The site on YtxJ, a bacillithiol system redox-active protein from Rhodothermus, posed a problem of mixed chemistry: a tryptophan, a cysteine and an isoleucine lay among charged and polar groups, and a binder had to accommodate both kinds of surface. All structures and binding outcomes here came from computation, not measurement.

Target sequence: MRPEVPDLSLTPLTDEAGLEAALAHSYREPILLFKHSRWCGISHRVREDVLRVAAARSVPLYEVVVQTARPVSDAIARRLGIRHETPQAFVIYQGQVVFHASHYAITPDALNETLDQLDRACSSDG

Starting binder, a 94-residue minibinder: DEDLEREMERLYQRAMRIFRRAQRQGRNIKEVFREIKRLFIRFLRRLIRRYRERRRRGMSEEEEEEFEYLAEDLAEMFKDFLMMMIEYERRRSR

Structure prediction before any mutation:
Amino acid sequence: MRPEVPDLSLTPLTDEAGLEAALAHSYREPILLFKHSRWCGISHRVREDVLRVAAARSVPLYEVVVQTARPVSDAIARRLGIRHETPQAFVIYQGQVVFHASHYAITPDALNETLDQLDRACSSDG
Amino acid sequence: DEDLEREMERLYQRAMRIFRRAQRQGRNIKEVFREIKRLFIRFLRRLIRRYRERRRRGMSEEEEEEFEYLAEDLAEMFKDFLMMMIEYERRRSR
């Protein structure tokens, strides 16, 4: 099955140093973090939506593929204090999870609403 | 073990083909579930057999961790199919 969205707009997370770098970057601007499972049909479908939102809003997108980076997947749950699920998406700003959702709850509307709220908060402060 | 990872991929692809075909055909979801469950049970039996064989030879911590990850992936794969089937049935009813 061919992907219908560009697959070059994300940064793969393959080690814990990459995760820490992504979290550090969240202090400069909001980031998207996506847990993808190769063996999950919901994950494949939702991934297309996440990629489109990230591209349309020029938000940094980081992705862990659970099957190829299990220690990173475990570290995300440990570091953020949120139970592992796949698919799972996070909006992170200043090292804090502003929004997270799993499975069919990951929608463009939910992601865009969260990012809109962050844009308004940042604009009004500065 | 790479052989088990390839088998996981084949299991996933076969189960997806069954689900997608069933969607196109409007099949009864209980029949589809039973068909997919049989695939998972057969794979689980192979996984348990492989684990027992490796355990008899004395498994390293790395090998045990690999089996734990595979078991987690299998459980998540099956959960995913259950969620897809429930969502499919929900949409057909309403």

The binder's first helix met target Trp39 through Met8, Glu9 and Tyr12. Its third helix ran from target Arg70 and Asp74, across the Trp39 to Ile42 stretch, to His103 and Tyr104. Every replacement was made in the binder, starting from the current lead.

Round 1 put serine in place of Asp1 and aspartate in place of Glu76. Computationally, this binder compared favorably with the starting design and became the current lead. Position 1 made no steady target contact. The shorter acid at 76 kept a hydrogen bond to target His84 but lost the one to Thr86, while binder Lys79 settled against target His103. A closer fit of the third helix may have helped, though neither replacement was tested alone.

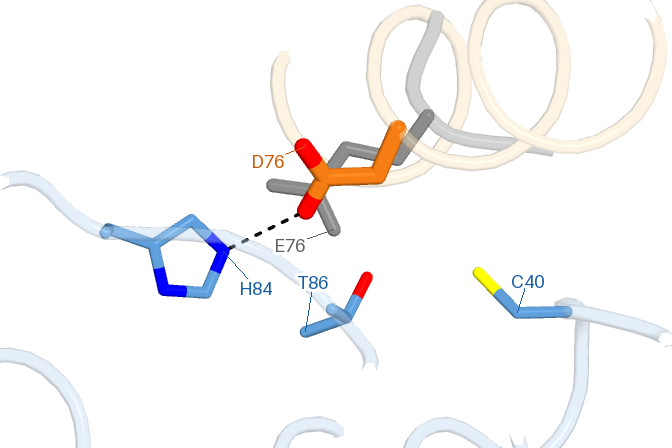
Aspartate in place of Glu76 near target His84 and Thr86, with the old side chain gray, the new one orange and target residues blue. Each close-up shows one of several predicted models, with close polar atoms joined by dashes; some don't hold up in repeat predictions, and the text doesn't count them.

In round 2, phenylalanine in place of Tyr12 and arginine in place of Glu87 shifted predicted binding sharply for the worse. Phe12 touched more of the target, adding Gly41 and His44 to Trp39 and Cys40, and Arg87 still lay against target Tyr104. The missing hydroxyl or the charge reversal may have outweighed the extra packing.

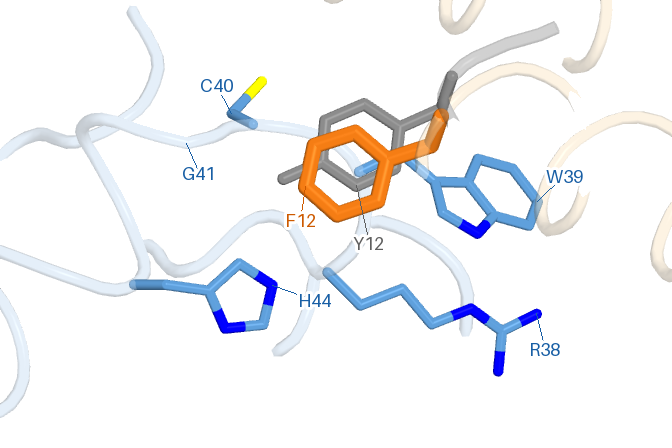
Phenylalanine in place of Tyr12, with target Trp39, Cys40, Gly41 and His44.

Round 3 used alanine in place of Tyr12 and glutamate in place of Asp73, and the modelled interaction suffered badly. No reliable complex emerged. Alanine removed the ring covering target Trp39 and Cys40, and the longer acid may have disturbed Asp73's hydrogen bond to target Gln67 and salt bridge to Arg70.

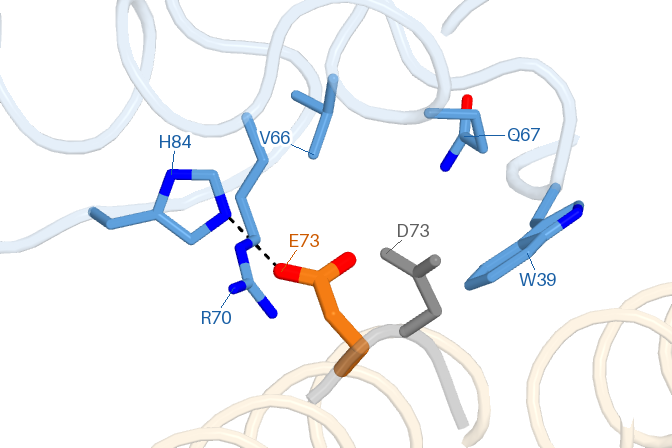
Glutamate in place of Asp73, with target Trp39, Gln67 and Arg70.

With isoleucine in place of Tyr12 and aspartate in place of Tyr69, round 4 gave a far inferior predicted binder, again without a dependable pose. Tyr69 had rested on target Arg70 and hydrogen-bonded to Asp74, which an aspartate would probably repel. Branched isoleucine was also unlikely to reproduce a flat ring's packing.

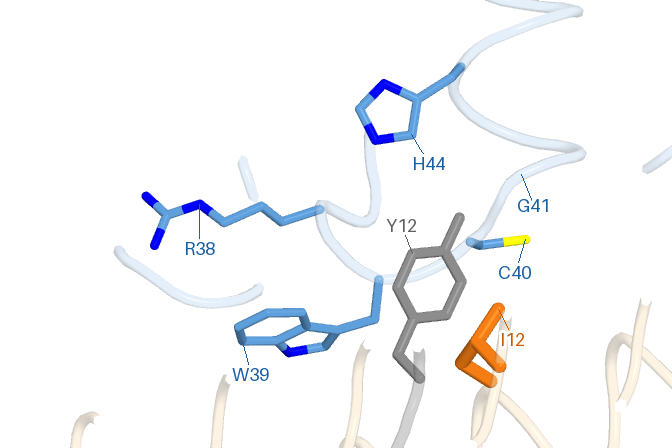
Isoleucine in place of Tyr12, with target Trp39 and Cys40.

Round 5, with lysine in place of Met8 and valine in place of Asp80, compared very unfavorably with the current lead in the calculations. Its placement was uncertain. Asp80 had hydrogen-bonded to the backbone of target Gly41 and Ile42, at the start of a helix, where free amide groups suit a carboxylate. Valine could not do this, and lysine brought charge to a nonpolar contact with target Trp39.

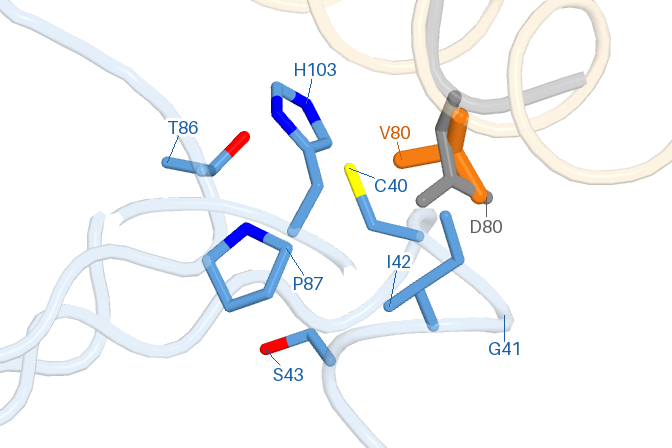
Valine in place of Asp80, laid onto the earlier design's pose, with target Cys40, Gly41 and Ile42.

Arginine in place of Glu72 and serine in place of Asp76 moved predicted binding steeply downward in round 6, leaving no trustworthy pose. Glu72 had formed a salt bridge with target Arg70, although it also lay near the like-charged Asp74. Arginine might have repelled Arg70, and serine might not have held Asp76's bond to target His84.

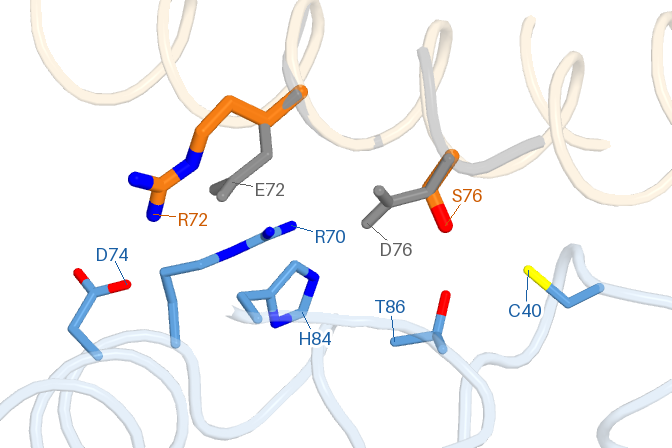
Arginine in place of Glu72 and serine in place of Asp76, laid onto the earlier design's pose, with target Arg70, Asp74 and His84.

Round 7 tried aspartate in place of Glu72 and phenylalanine in place of Met83. The computed interaction was essentially unaffected, and the current lead stayed. Asp72 only grazed target Arg70, which now paired with binder Asp76, while Phe83 lay on target His103 as methionine had. Binder Tyr12 gained a hydrogen bond to the target's Gly41 backbone, but those to target Asp74 and Gln67 disappeared, so gains and losses seemed to cancel.

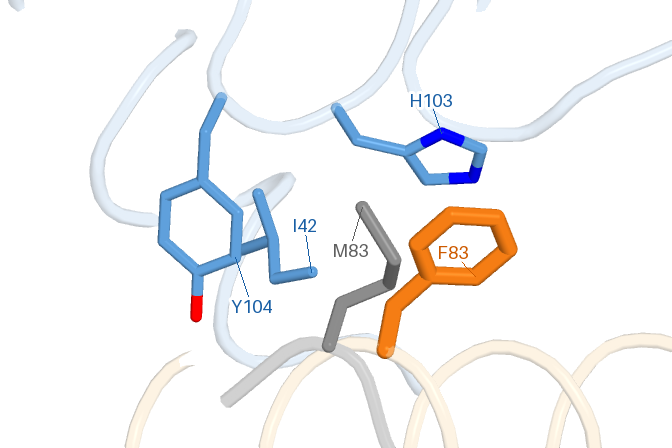
Phenylalanine in place of Met83, with target Ile42, His103 and Tyr104.

With aspartate in place of Glu9 and histidine in place of Tyr12, the round 8 design was predicted to be an inferior binder. Asp9 kept the hydrogen bond to target Trp39 and added a salt bridge to Arg38. His12 retained target Trp39 but lost Cys40, suggesting that the new ion pair did not make up for a smaller, more polar ring.

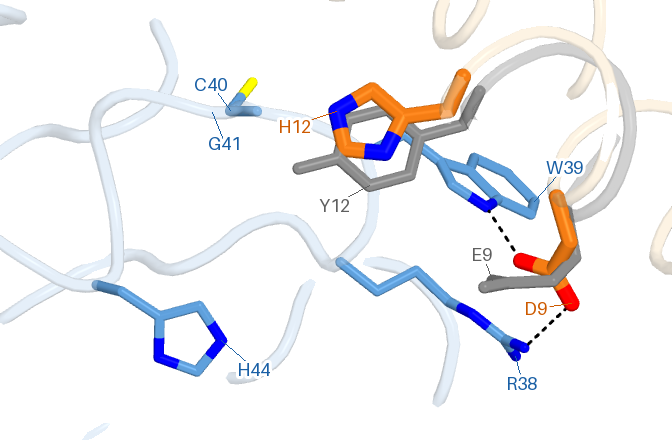
Histidine in place of Tyr12 and aspartate in place of Glu9, with target Arg38, Trp39 and Cys40.

In round 9, the binder carrying aspartate in place of Glu72 and lysine in place of Glu87 was computed to bind much less well than the current lead. It had no convincing pose. Since Asp72 had been tolerated in round 7, suspicion fell on positive charge at 87, beside target Tyr104, as in round 2.

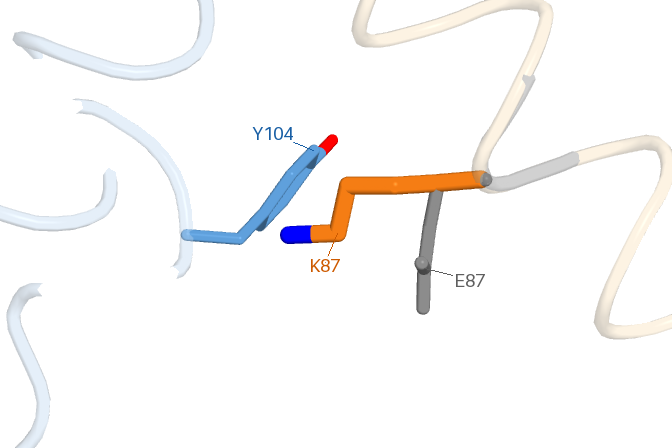
Lysine in place of Glu87, laid onto the earlier design's pose, with target Tyr104.

Glutamine in place of both Asp73 and Asp80 shifted predicted binding strongly downward in round 10, and the complex could not be modelled with confidence. The longer, neutral amides gave up the charge that had paired with target Arg70 and probably suited the Gly41 and Ile42 backbone less well.

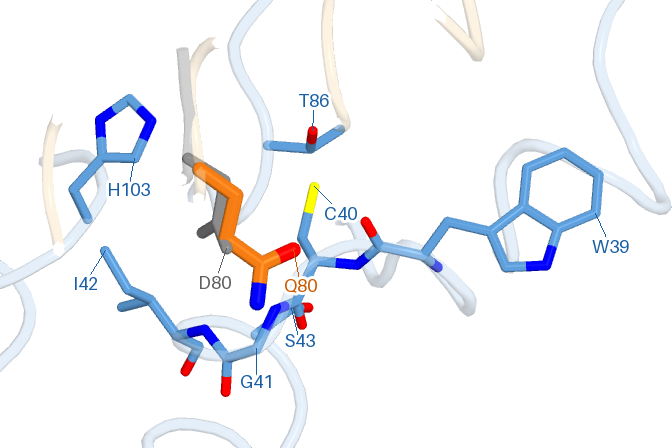
Glutamine in place of Asp80, laid onto the earlier design's pose, with target Gly41 and Ile42.

Round 11 placed tryptophan at Tyr12 and threonine at Met84, and the predicted interaction suffered heavily. Trp12 packed against target Trp39 and bonded to its backbone, but left Cys40. Where Met84 had covered target Gly41 and Ile42, threonine merely brushed Ile42 and Tyr104. Contacts to target Asp74 and His103 also lapsed, suggesting a wider loosening.

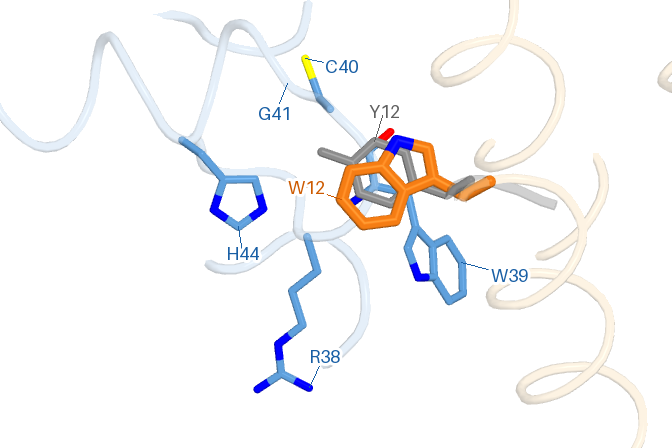
Tryptophan in place of Tyr12, with target Trp39, Cys40 and Gly41.

With histidine in place of Glu72 and tyrosine in place of Asp80, round 12 yielded a much poorer predicted binder, with no credible pose. Histidine removed the acid beside target Arg70, and a bulky ring probably fitted badly where Asp80 had met the target backbone.

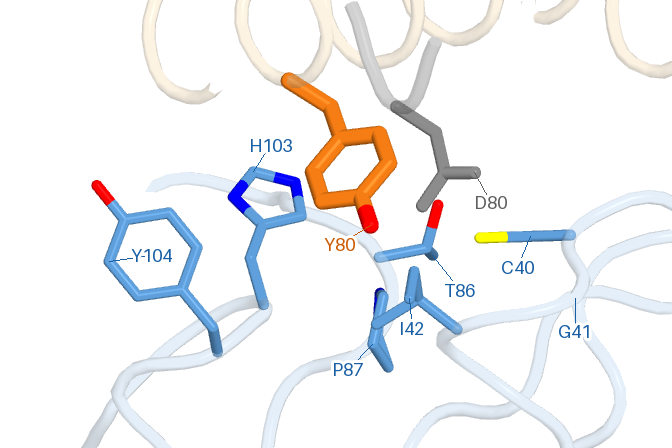
Tyrosine in place of Asp80, with target Cys40, Gly41 and Ile42.

Round 13 introduced leucine in place of Met83 and arginine in place of Ser93. Computationally, it outperformed the current lead and replaced it. Met83 had packed only on target His103 in that lead, whereas branched Leu83 reached Ile42 as well. Position 93 made no steady target contact, so nonpolar packing was the likelier, though unproven, explanation.

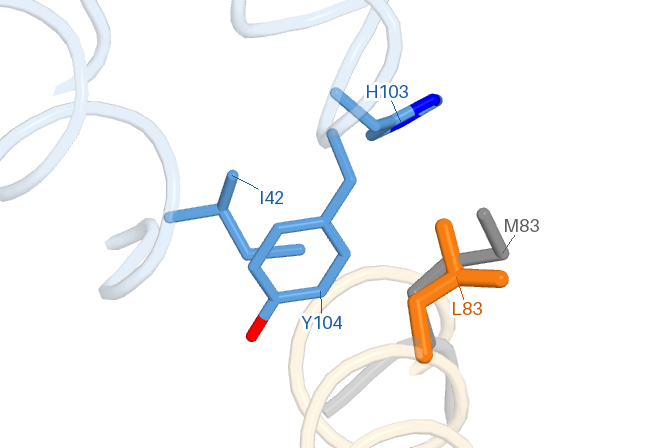
Leucine in place of Met83, with target Ile42 and His103.

In round 14, glutamate in place of Gln23 and glutamine in place of Glu72 shifted predicted binding favorably, and both were carried forward. Position 23 stayed clear of the target. By then Glu72 had lost its salt bridge and remained close to the negative charge of target Asp74. Neutral Gln72 plausibly relieved that repulsion, and it packed on target His84.

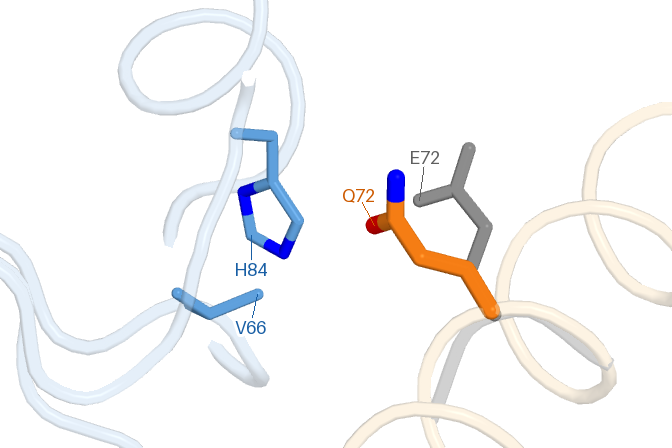
Glutamine in place of Glu72, with target Val66 and His84.

Round 15 combined leucine in place of Glu9 with valine in place of Asp80, and the modelled interaction suffered greatly. The new side chains still packed, Leu9 on target Trp39 and Val80 on Cys40 and Ile42, but the hydrogen bonds at both positions were gone. Nonpolar contact apparently could not substitute for them.

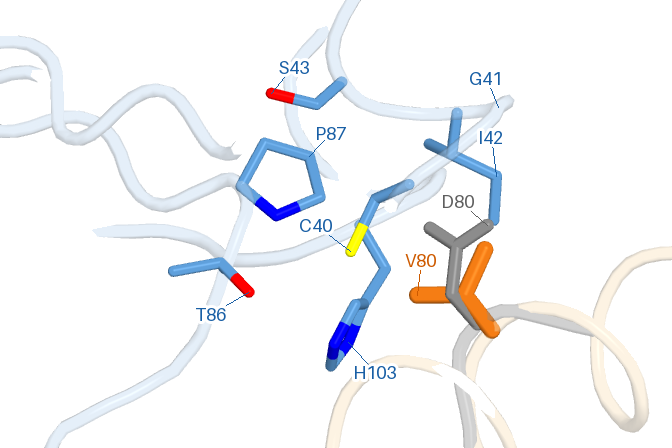
Valine in place of Asp80, with target Cys40, Gly41 and Ile42.

With aspartate in place of Glu9 and glutamate in place of Asp80, round 16 produced a weaker predicted binder. Asp9 still bonded to target Trp39, while Glu80 kept the backbone hydrogen bonds and added one to target Thr86. The contacts did not explain the decline.

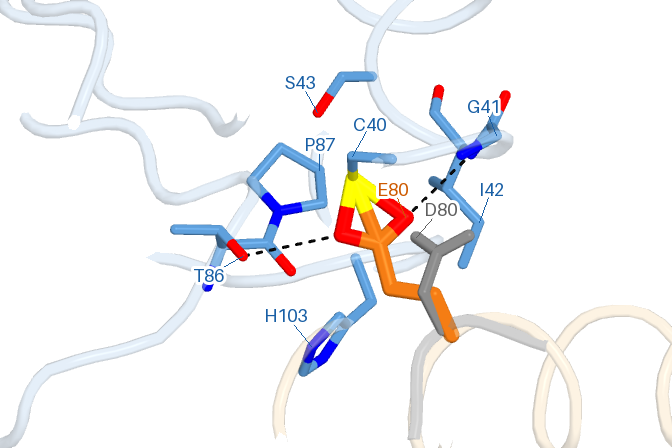
Glutamate in place of Asp80, with target Gly41, Ile42 and Thr86.

In round 17, the binder with asparagine in place of Glu5 and methionine in place of Tyr69 compared unfavorably with the current lead in the prediction. Asn5 touched target Trp39 as glutamate had. Met69 kept target Arg70 but lost both packing and the hydrogen bond with Asp74, the likelier cost.

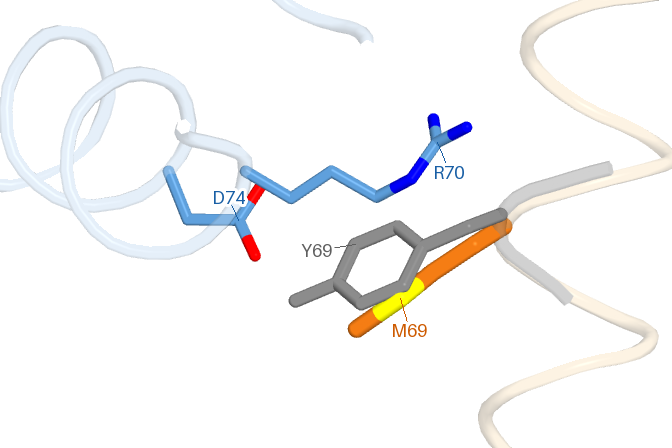
Methionine in place of Tyr69, with target Arg70 and Asp74.

The round 14 design was the best overall, predicted to bind far better than the start and with a confidently modelled interface. It carried Ser1, Glu23, Gln72, Asp76, Leu83 and Arg93.

Final binder: SEDLEREMERLYQRAMRIFRRAERQGRNIKEVFREIKRLFIRFLRRLIRRYRERRRRGMSEEEEEEFEYLAQDLADMFKDFLLMMIEYERRRRR

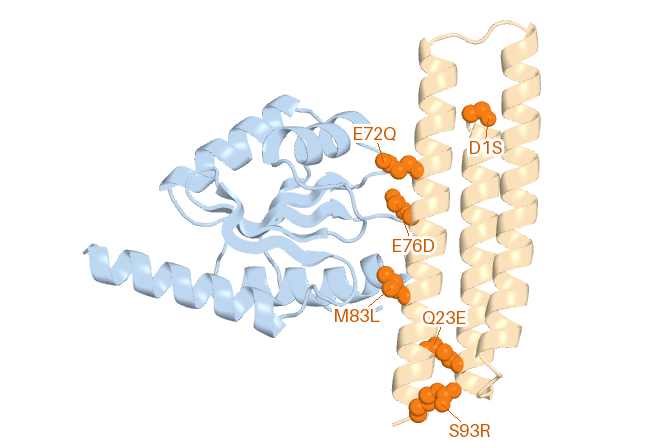
The final complex, with the target pale blue, the binder pale orange and side chains that differ from the start as orange spheres.

Because replacements came in pairs, single-position preferences remained inferences. The predictions favored surrounding target Trp39 with binder Met8, Tyr12 and Met77 plus a hydrogen bond from Glu9, and covering target Ile42 with nonpolar Leu83 and Met84. They favored short acids at binder positions 73, 76 and 80, facing target Gln67 and Arg70, His84, and the Gly41 and Ile42 backbone, respectively. Near target Asp74, they preferred a hydrogen-bonding tyrosine at 69 and neutral glutamine at 72. They argued against positive charge at 72 or 87, a small polar side chain at 84, and every substitute tried for Tyr12 or Asp80, especially one that removed the charge at 80.